Fitting an antibody to a DUF5606 domain-containing protein

This site on a DUF5606 domain-containing protein from Bacteroidota poses a mixed chemical problem. Its strands offer greasy side chains, while its loops set aspartates and arginines beside aromatic rings and exposed backbone. A binder has to cover the oily surfaces and still find partners for the polar groups it takes away from water.

Our binder is an antibody Fv, and each design makes one or two swaps in the running best. Every structure and binding outcome here comes from computation rather than experiment.

Target sequence: MNLEKYVAVSGMPGIFKLVSTRNNGLLVADMDTEKTKFYTMRKHQFTPLGSVAIYTYGDAVAIGDVFKAMHDQQAENPILEPNAPAPQLFDYFDKILPDFDRDRVFISDIKKVIKWYNFLDKRNALDFSGKDAKSEEE

Starting antibody: VH: QVQLVQSGAEVKKPGASVKVSCKASGYTFTDHPLNWVRQAPGQGLEWMGDIAMKRDKTQYDKKFQGRVTMTRDTSISTAYMELSRLRSDDTAVYYCARADRDVRLIKSFDVWGQGTTVTVSS VL: DIQMTQSPSFLSASVGDRVTITCRASQGIGLALAWYQQKPEKAPKRLIYAAFVLASGVPSRFSGSGSGTEFTLTISSLQPEDFATYYCQQALSRRFTFGQGTKLEIK

In silico complex, binder last:
Amino acid sequence: MNLEKYVAVSGMPGIFKLVSTRNNGLLVADMDTEKTKFYTMRKHQFTPLGSVAIYTYGDAVAIGDVFKAMHDQQAENPILEPNAPAPQLFDYFDKILPDFDRDRVFISDIKKVIKWYNFLDKRNALDFSGKDAKSEEE
Amino acid sequence: QVQLVQSGAEVKKPGASVKVSCKASGYTFTDHPLNWVRQAPGQGLEWMGDIAMKRDKTQYDKKFQGRVTMTRDTSISTAYMELSRLRSDDTAVYYCARADRDVRLIKSFDVWGQGTTVTVSS
Amino acid sequence: DIQMTQSPSFLSASVGDRVTITCRASQGIGLALAWYQQKPEKAPKRLIYAAFVLASGVPSRFSGSGSGTEFTLTISSLQPEDFATYYCQQALSRRFTFGQGTKLEIK
Repeated sequence: MNLEKYVAVSGMPGIFKLVSTRNNGLLVADMDTEKTKFYTMRKHQFTPLGSVAIYTYGDAVAIGDVFKAMHDQQAENPILEPNAPAPQLFDYFDKILPDFDRDRVFISDIKKVIKWYNFLDKRNALDFSGKDAKSEEE
Repeated sequence: QVQLVQSGAEVKKPGASVKVSCKASGYTFTDHPLNWVRQAPGQGLEWMGDIAMKRDKTQYDKKFQGRVTMTRDTSISTAYMELSRLRSDDTAVYYCARADRDVRLIKSFDVWGQGTTVTVSS
Repeated sequence: DIQMTQSPSFLSASVGDRVTITCRASQGIGLALAWYQQKPEKAPKRLIYAAFVLASGVPSRFSGSGSGTEFTLTISSLQPEDFATYYCQQALSRRFTFGQGTKLEIK
């Protein structure tokens, strides 16, 4: 799964497609309308999803692999609503990522992972075919 | 204003221990793990480990396992790194560094302490 | 461990020059890379995170690019205050590793 084109922008809901980098900000496209907008690095923080990993008590796990686990388990482990009570969100995430680091991963992080998954899945943006060109065939 | 202020320089003999403090201010201390990074003279940066604040959980690089202890006192917003059985090649500047939480789930170090020079000489 | 290799180890350039520093990871790290500037006897300062995102307060002449195993830091028009050592850092594995550094001199 390649997530390098997807970026979250502080203060804005949802996820955008990266169009181009500029020296003072990012040009991104709305995933529904395809309209482009420029966000400055002075006013916004950016979260490129290709840079996101979830701490475990072992190695960190790239968020693409977390999304795949959420997808693969959803029949027997339904994806919770982001506003579910905190104990339930922790128990859900424990099934997704059994060794996730409860000392470094906050409930707000879990909520964000669920919101990102739902946003991308609704738009058919997650490729669960099991192939990242660098991780499996190279 | 977010700040990390470290204890002063130390001179130690081989076989001794050193304990470096890092006092945090300007943010909620328990929201950010603290990392320890060292730099020997003329050398690059070397990650030593980190400590989570909520339950005092540590992770150490294997090079320092068994010699390093990282602790914290949340009542005074202060973290500590203790390195035992010092050798001459432990001479370095020791930094505390805060993991960035403003870009959630991404780990780079947005705030650094000023550094603490530890000299180990016989 | 993920090993980070920088090149060049030493660079001399003039004010106004475009400077490029490269960083190579021993395995794919996606976009999980940061760049730091360190001036003599000072702590490192974060310039870039997530391979290409400029940290707050950093001049726009700094930019980052790359993904996977190959990354670059570019200074578009070198200024006298840019004399420093530059480090890359992988942020994927929790055993964070740094490149060996690139010392930049201004002439």

Numbering is sequential along each chain and follows no antibody scheme. Antibody residues are marked heavy or light.

Problem: Heavy Asp50 in CDR-H2 forms a salt bridge with target Arg104, and heavy Lys107 in CDR-H3 lies against target Tyr55. Do serine in place of heavy Asp50 and glutamate in place of heavy Lys107 make a better or a worse binder?

Solution: A far worse binder, by prediction. The serine keeps a hydrogen bond to target Arg104, while the glutamate takes over the salt bridge and still meets Tyr55. Heavy Ala52 and Lys57, however, lose their contacts with that arginine. Moving the negative charge may draw it away from CDR-H2, though neither swap is tested alone.

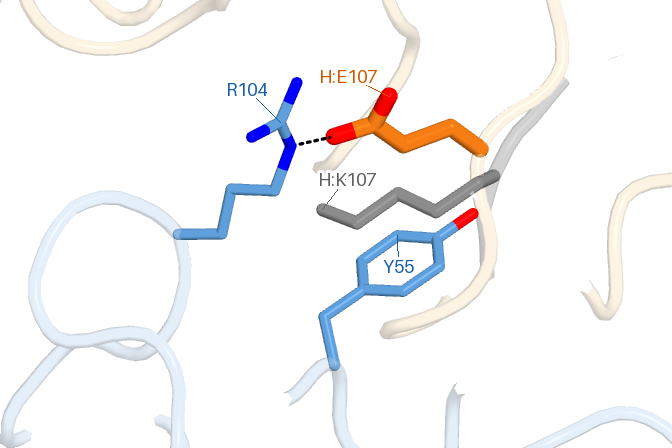
Glutamate in place of heavy Lys107 near target Tyr55 and Arg104, with the old side chain gray, the new one orange and target residues blue. Each close-up shows one of several predicted models, with close polar atoms joined by dashes; some don't hold up in repeat predictions, and the text doesn't count them.

Problem: Heavy Ile106 rests on target Thr47 and Ser51, next to the lysine on Tyr55. Say we put valine in place of heavy Ile106 and glycine in place of heavy Lys107. Gain, loss or no real change?

Solution: No real change is predicted. The glycine only grazes target Tyr55, but the valine contacts Ala53, Ile54 and Tyr55 and pairs backbone to backbone with Ala53. That may make up for the missing lysine. The starting antibody remains the running best.

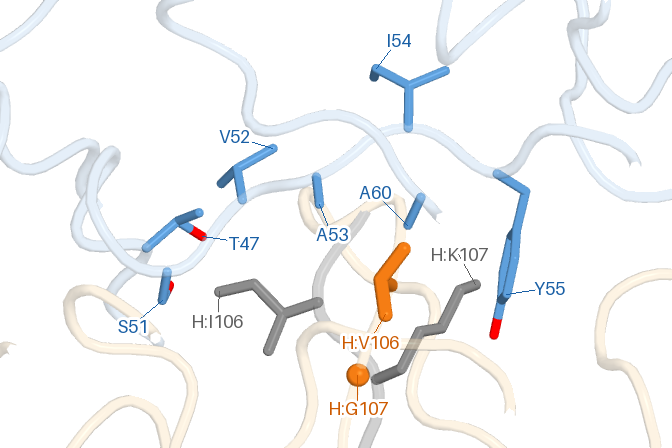
Valine in place of heavy Ile106 and glycine in place of heavy Lys107, with target Thr47, Ser51, Ala53, Ile54 and Tyr55.

Problem: Heavy Lys54 in CDR-H2 leans on target Phe106. Would leucine in its place make binding worse or better?

Solution: Worse, the model says. Leucine finds no lasting contact. A greasy residue looks suited to a phenyl ring, but lysine's longer, flexible chain probably reaches where branched leucine cannot.

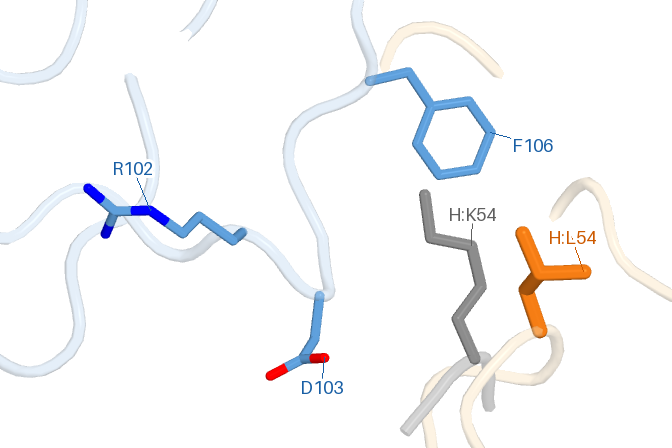
Leucine in place of heavy Lys54, with target Arg102, Asp103 and Phe106.

Problem: Heavy Leu105 touches target Val52 and Asp109, and light Arg94 in CDR-L3 hydrogen-bonds to the backbone of target Tyr57 and Gly58. Is the binder better or worse with asparagine in place of heavy Leu105 and leucine in place of light Arg94?

Solution: Neither; predicted binding stays comparable. The asparagine has no steady partner, while the new leucine settles against target Tyr55 and Arg104. Packing gained on one side may offset what is lost on the other.

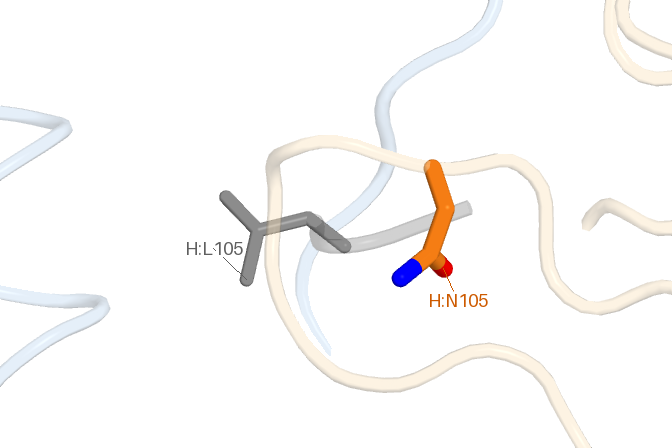
Asparagine in place of heavy Leu105, with the old binder laid onto the new pose and no target residue near enough to draw.

Problem: Heavy Thr58 only brushes target Arg104, and light Gly30 in CDR-L1 hardly reaches target Glu4 and Gly50. Suppose we put alanine in place of heavy Thr58 and lysine in place of light Gly30. Gain, loss or no real change?

Solution: A predicted gain, and both swaps enter the running best. The alanine stays peripheral, while the lysine reaches target Ala62, as does light Leu92. A long side chain where there was none plausibly widens the interface, but the two swaps' contributions cannot be separated.

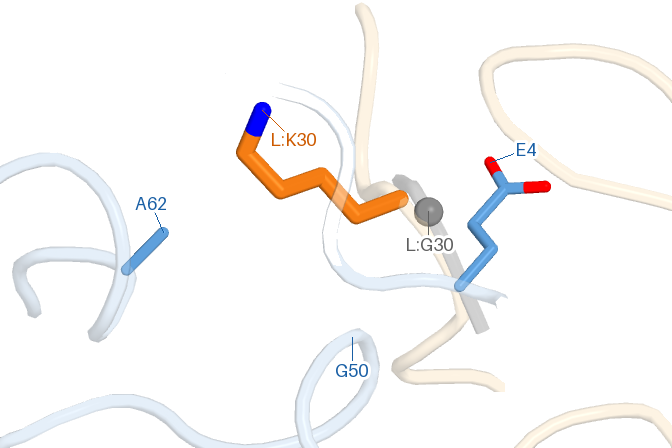
Lysine in place of light Gly30, with target Glu4, Gly50 and Ala62.

Problem: The new heavy Ala58 scarcely meets target Arg104. Would tyrosine in its place make binding worse or better?

Solution: Worse, as computed. The ring engages that arginine no more than alanine does. Elsewhere, light Leu92 leaves target Ala62, and heavy Arg104 comes up against target Lys112. Those like charges may repel, but the contacts at the swapped position do not explain the loss.

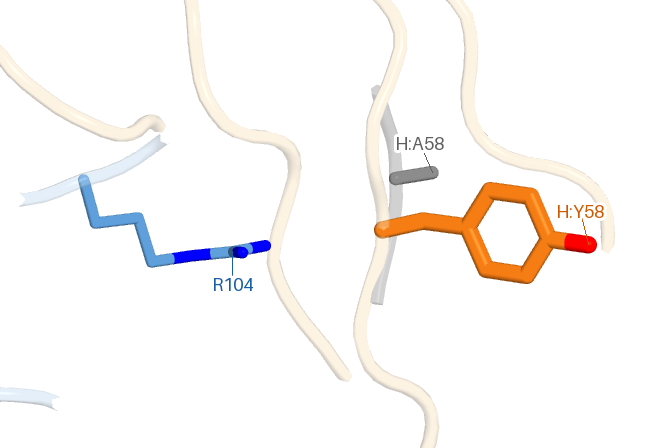
Tyrosine in place of heavy Ala58, with target Arg104.

Problem: In the running best, heavy Arg104 lies on target Thr47. Light Leu31 covers target Glu4, Gly50 and Ser51, with a hydrogen bond between its backbone and that of Gly50. Do proline in place of heavy Arg104 and glycine in place of light Leu31 make a better or a worse binder?

Solution: Neither; the modelled binding is similar. The proline touches target Lys112, and heavy Arg101 gains a salt bridge to target Asp109. The glycine keeps the Gly50 bond and adds a hydrogen bond with Ser51, suggesting that backbone matters more than side chain at this position.

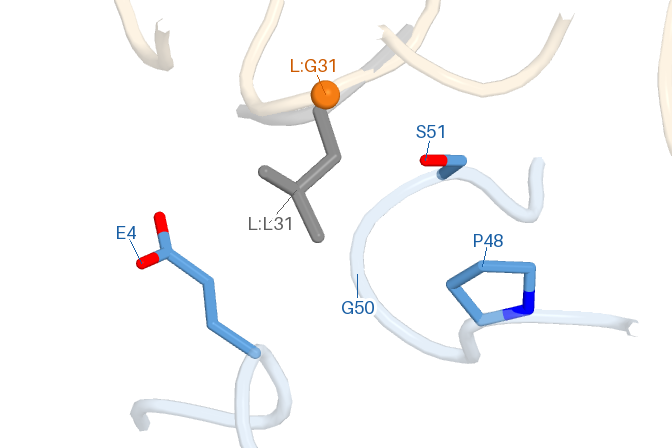
Glycine in place of light Leu31, with target Glu4, Pro48, Gly50 and Ser51.

Problem: Heavy Lys107 still lies against target Tyr55. Say we put arginine in its place. Gain, loss or no real change?

Solution: A computed gain, and the arginine joins the running best. It too rests on Tyr55, and its flat, charged guanidinium group may suit an aromatic ring better than lysine's amine does. Other contacts adjust as well. Heavy Gln59 replaces light Arg94 in bonding to the target Tyr57 backbone, light Arg94 bonds to target Asp59, and heavy Ile106 meets target Thr47.

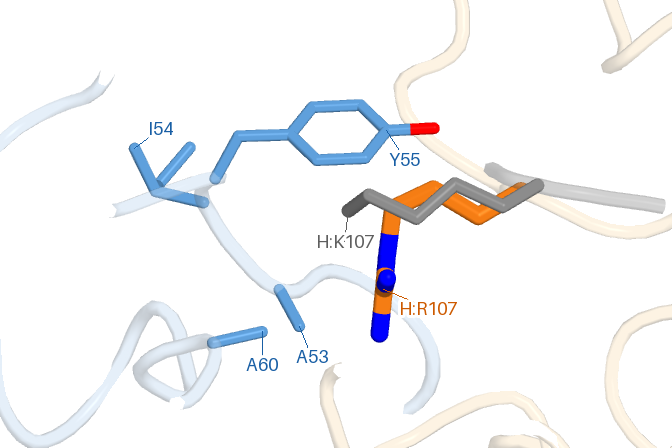
Arginine in place of heavy Lys107, with target Ala53, Ile54, Tyr55 and Ala60.

Problem: Light Leu31 holds the backbone of target Gly50, and light Ala32 sits against target Ser51. Would phenylalanine in place of light Leu31 and glycine in place of light Ala32 make binding worse or better?

Solution: Far worse, by prediction. Phenylalanine covers the same residues as leucine but loses the backbone bond, and glycine lets go of Ser51. CDR-H3 also loses contacts with target Thr47 and Asp109. Since the earlier glycine at light position 31 keeps that bond and is tolerated, a displaced CDR-L1 backbone is a plausible cause. Either swap could be responsible.

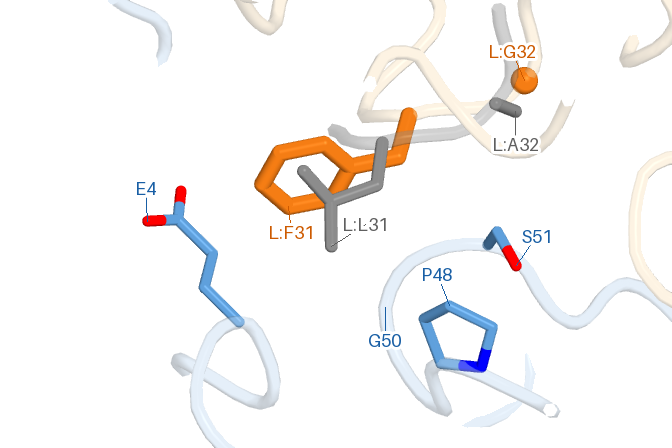
Phenylalanine in place of light Leu31 and glycine in place of light Ala32, with target Glu4, Pro48, Gly50 and Ser51.

Problem: Heavy Lys57 touches target Asp103 and makes a backbone hydrogen bond with target Arg104. Does serine in its place give a better or a worse binder?

Solution: Neither; expected binding is about the same. Serine preserves both contacts and adds a hydrogen bond to Asp103, so the positive charge appears dispensable here.

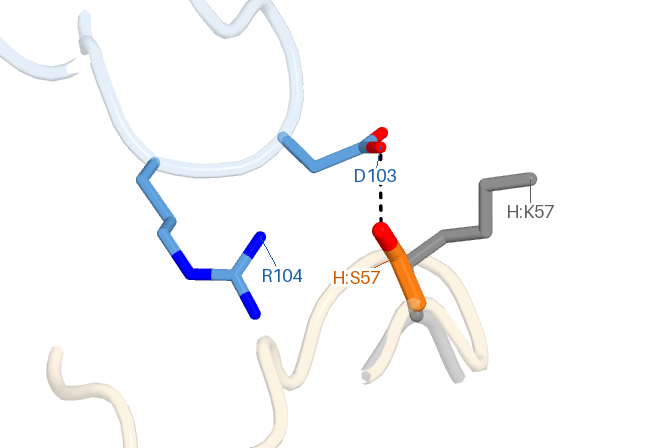
Serine in place of heavy Lys57, with target Asp103 and Arg104.

Problem: Heavy Pro33 in CDR-H1 skims target Tyr55 and Arg104, while heavy Arg55 forms a salt bridge with target Asp103. Suppose we put leucine in place of heavy Pro33 and asparagine in place of heavy Arg55. Gain, loss or no real change?

Solution: No real change in the model. Leucine makes fuller contact with both of proline's neighbours, and asparagine holds Asp103 by a hydrogen bond. The added packing may balance the lost charge pair.

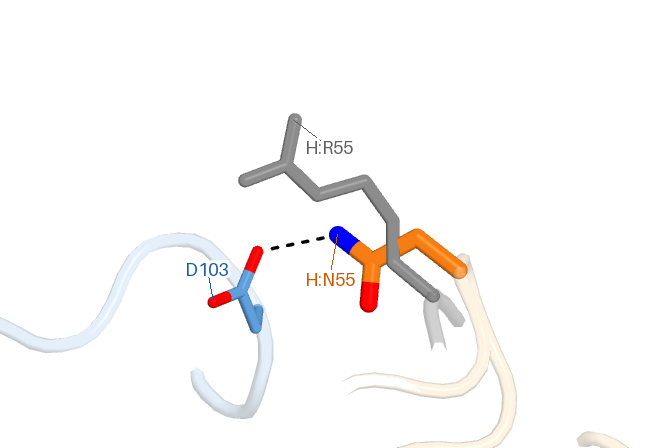
Asparagine in place of heavy Arg55, with target Asp103.

Problem: Heavy Asp102 in CDR-H3 has no consistent target partner in the running best. Would lysine in its place make binding worse or better?

Solution: Neither, as predicted. Lysine reaches target Gln45, but the tolerance for a full charge reversal suggests that this position contributes little.

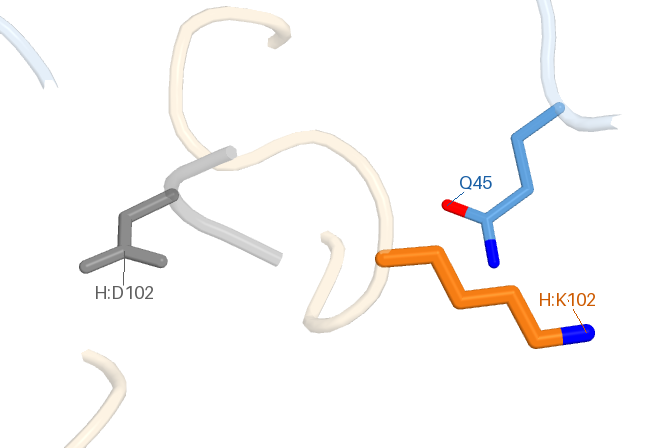
Lysine in place of heavy Asp102 near target Gln45, with the old binder laid onto the new pose.

Problem: Heavy Asp31 in CDR-H1 just grazes target Phe106. Is the binder better or worse with glutamate in its place?

Solution: Neither; computed binding stays comparable. The longer side chain now rests on Phe106, but one extra methylene beside a carboxylate probably buries too little greasy surface to matter.

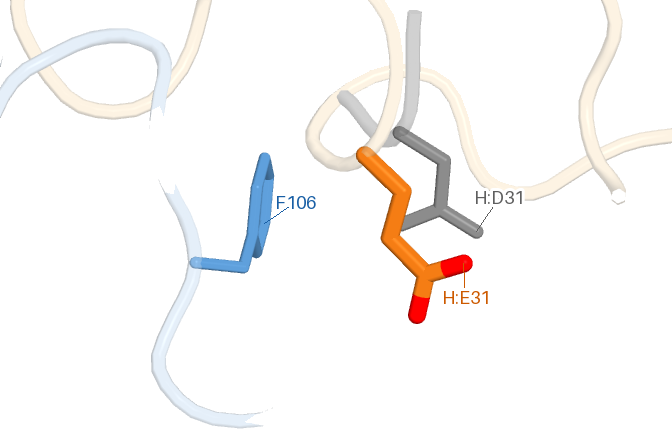
Glutamate in place of heavy Asp31, with target Phe106.

Problem: Heavy Arg107 lies on target Tyr55, and light Leu92 lightly brushes target Ala53, Ala60 and Ala62. Say we put glycine in place of heavy Arg107 and asparagine in place of light Leu92. Gain, loss or no real change?

Solution: A large predicted loss. Glycine has no stable contact, asparagine only skims Ala60, and neighbouring contacts with target Thr47, Ser51 and Asp59 fall away. Removing arginine from Tyr55 is a likely contributor, although the light swap may share the blame. The earlier, tolerated glycine here replaces only a lysine and comes with a valine that covers Tyr55.

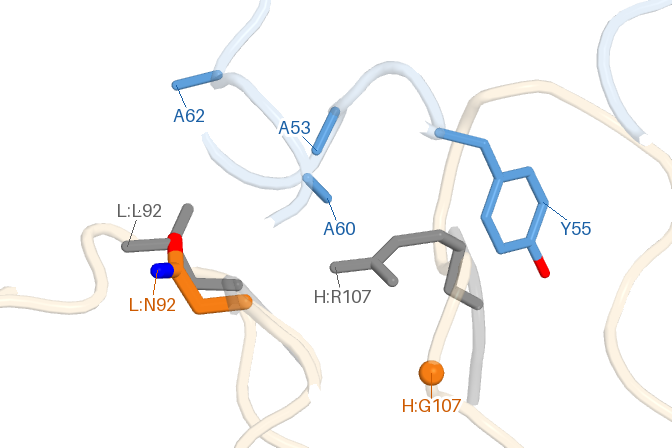
Asparagine in place of light Leu92 and glycine in place of heavy Arg107, with target Ala53, Tyr55, Ala60 and Ala62.

Problem: Heavy Ala52 in CDR-H2 touches target Asp103 and Arg104. Would tryptophan in its place make binding worse or better?

Solution: Far worse, the model says. Tryptophan reaches target Tyr55, Arg104 and Phe106, but the antibody shifts on the target. Heavy Arg55 loses its salt bridge, and heavy Lys54 loses the hydrogen bonds it makes in the running best to the backbone of target Arg102 and Val105. The ring seems to wedge a close fit apart.

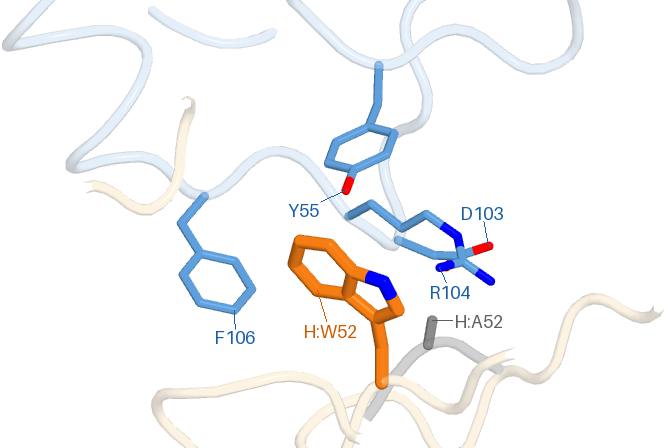
Tryptophan in place of heavy Ala52, with target Tyr55, Asp103, Arg104 and Phe106.

Problem: Heavy Ala52 sits against target Asp103 and Arg104. Light Arg94 contacts target Tyr55 and Asp59, close to the like charge of target Arg104. Do tyrosine in place of heavy Ala52 and leucine in place of light Arg94 make a better or a worse binder?

Solution: A far worse binder is predicted. The tyrosine meets target Arg104 and the leucine keeps Tyr55, but the antibody shifts again and heavy Lys54 loses the same bonds. This leucine is tolerated in an earlier pair, so bulk at heavy position 52 is the likelier cause, though this design does not isolate it.

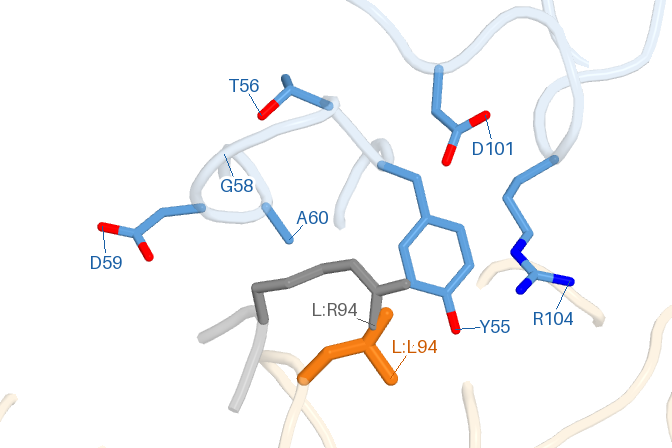
Leucine in place of light Arg94, with target Tyr55, Asp59, Asp101 and Arg104.

The best design overall carries alanine in place of heavy Thr58, arginine in place of heavy Lys107 and lysine in place of light Gly30. It is predicted to bind far better than the start, and its interface is modelled with confidence.

Final antibody: VH: QVQLVQSGAEVKKPGASVKVSCKASGYTFTDHPLNWVRQAPGQGLEWMGDIAMKRDKAQYDKKFQGRVTMTRDTSISTAYMELSRLRSDDTAVYYCARADRDVRLIRSFDVWGQGTTVTVSS VL: DIQMTQSPSFLSASVGDRVTITCRASQGIKLALAWYQQKPEKAPKRLIYAAFVLASGVPSRFSGSGSGTEFTLTISSLQPEDFATYYCQQALSRRFTFGQGTKLEIK

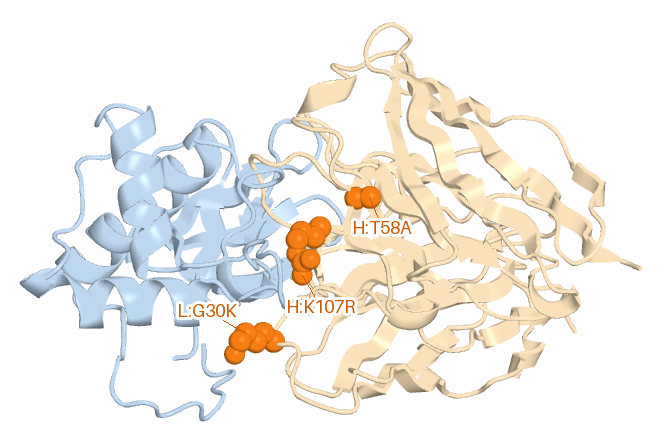
The whole final complex, with the target pale blue, the binder pale orange and side chains that differ from the start shown as orange spheres.

So what does this target want? Along its loop from Arg102 to Phe106, the predictions favor a snug, polar CDR-H2. That means an acid at heavy position 50 for target Arg104, a small residue at heavy 52, and a long hydrogen-bond donor at heavy 54. Against target Tyr55, they favor arginine at heavy 107.

They also favor a CDR-L1 that keeps its backbone bond to target Gly50 and light Ala32 on Ser51, with lysine at light 30 helping when paired with alanine at heavy 58. Light Ala50, Phe52 and Val53 cover the greasy patch around target Pro48, though no swap tests them.

The predictions argue against aromatic bulk at heavy 52 or 58, leucine at heavy 54, and moving the acid from heavy 50 to 107. Extra contacts at heavy 31, 57 or 102 bring no computed benefit, and new contacts that displace the existing polar network tend to cost far more than they return.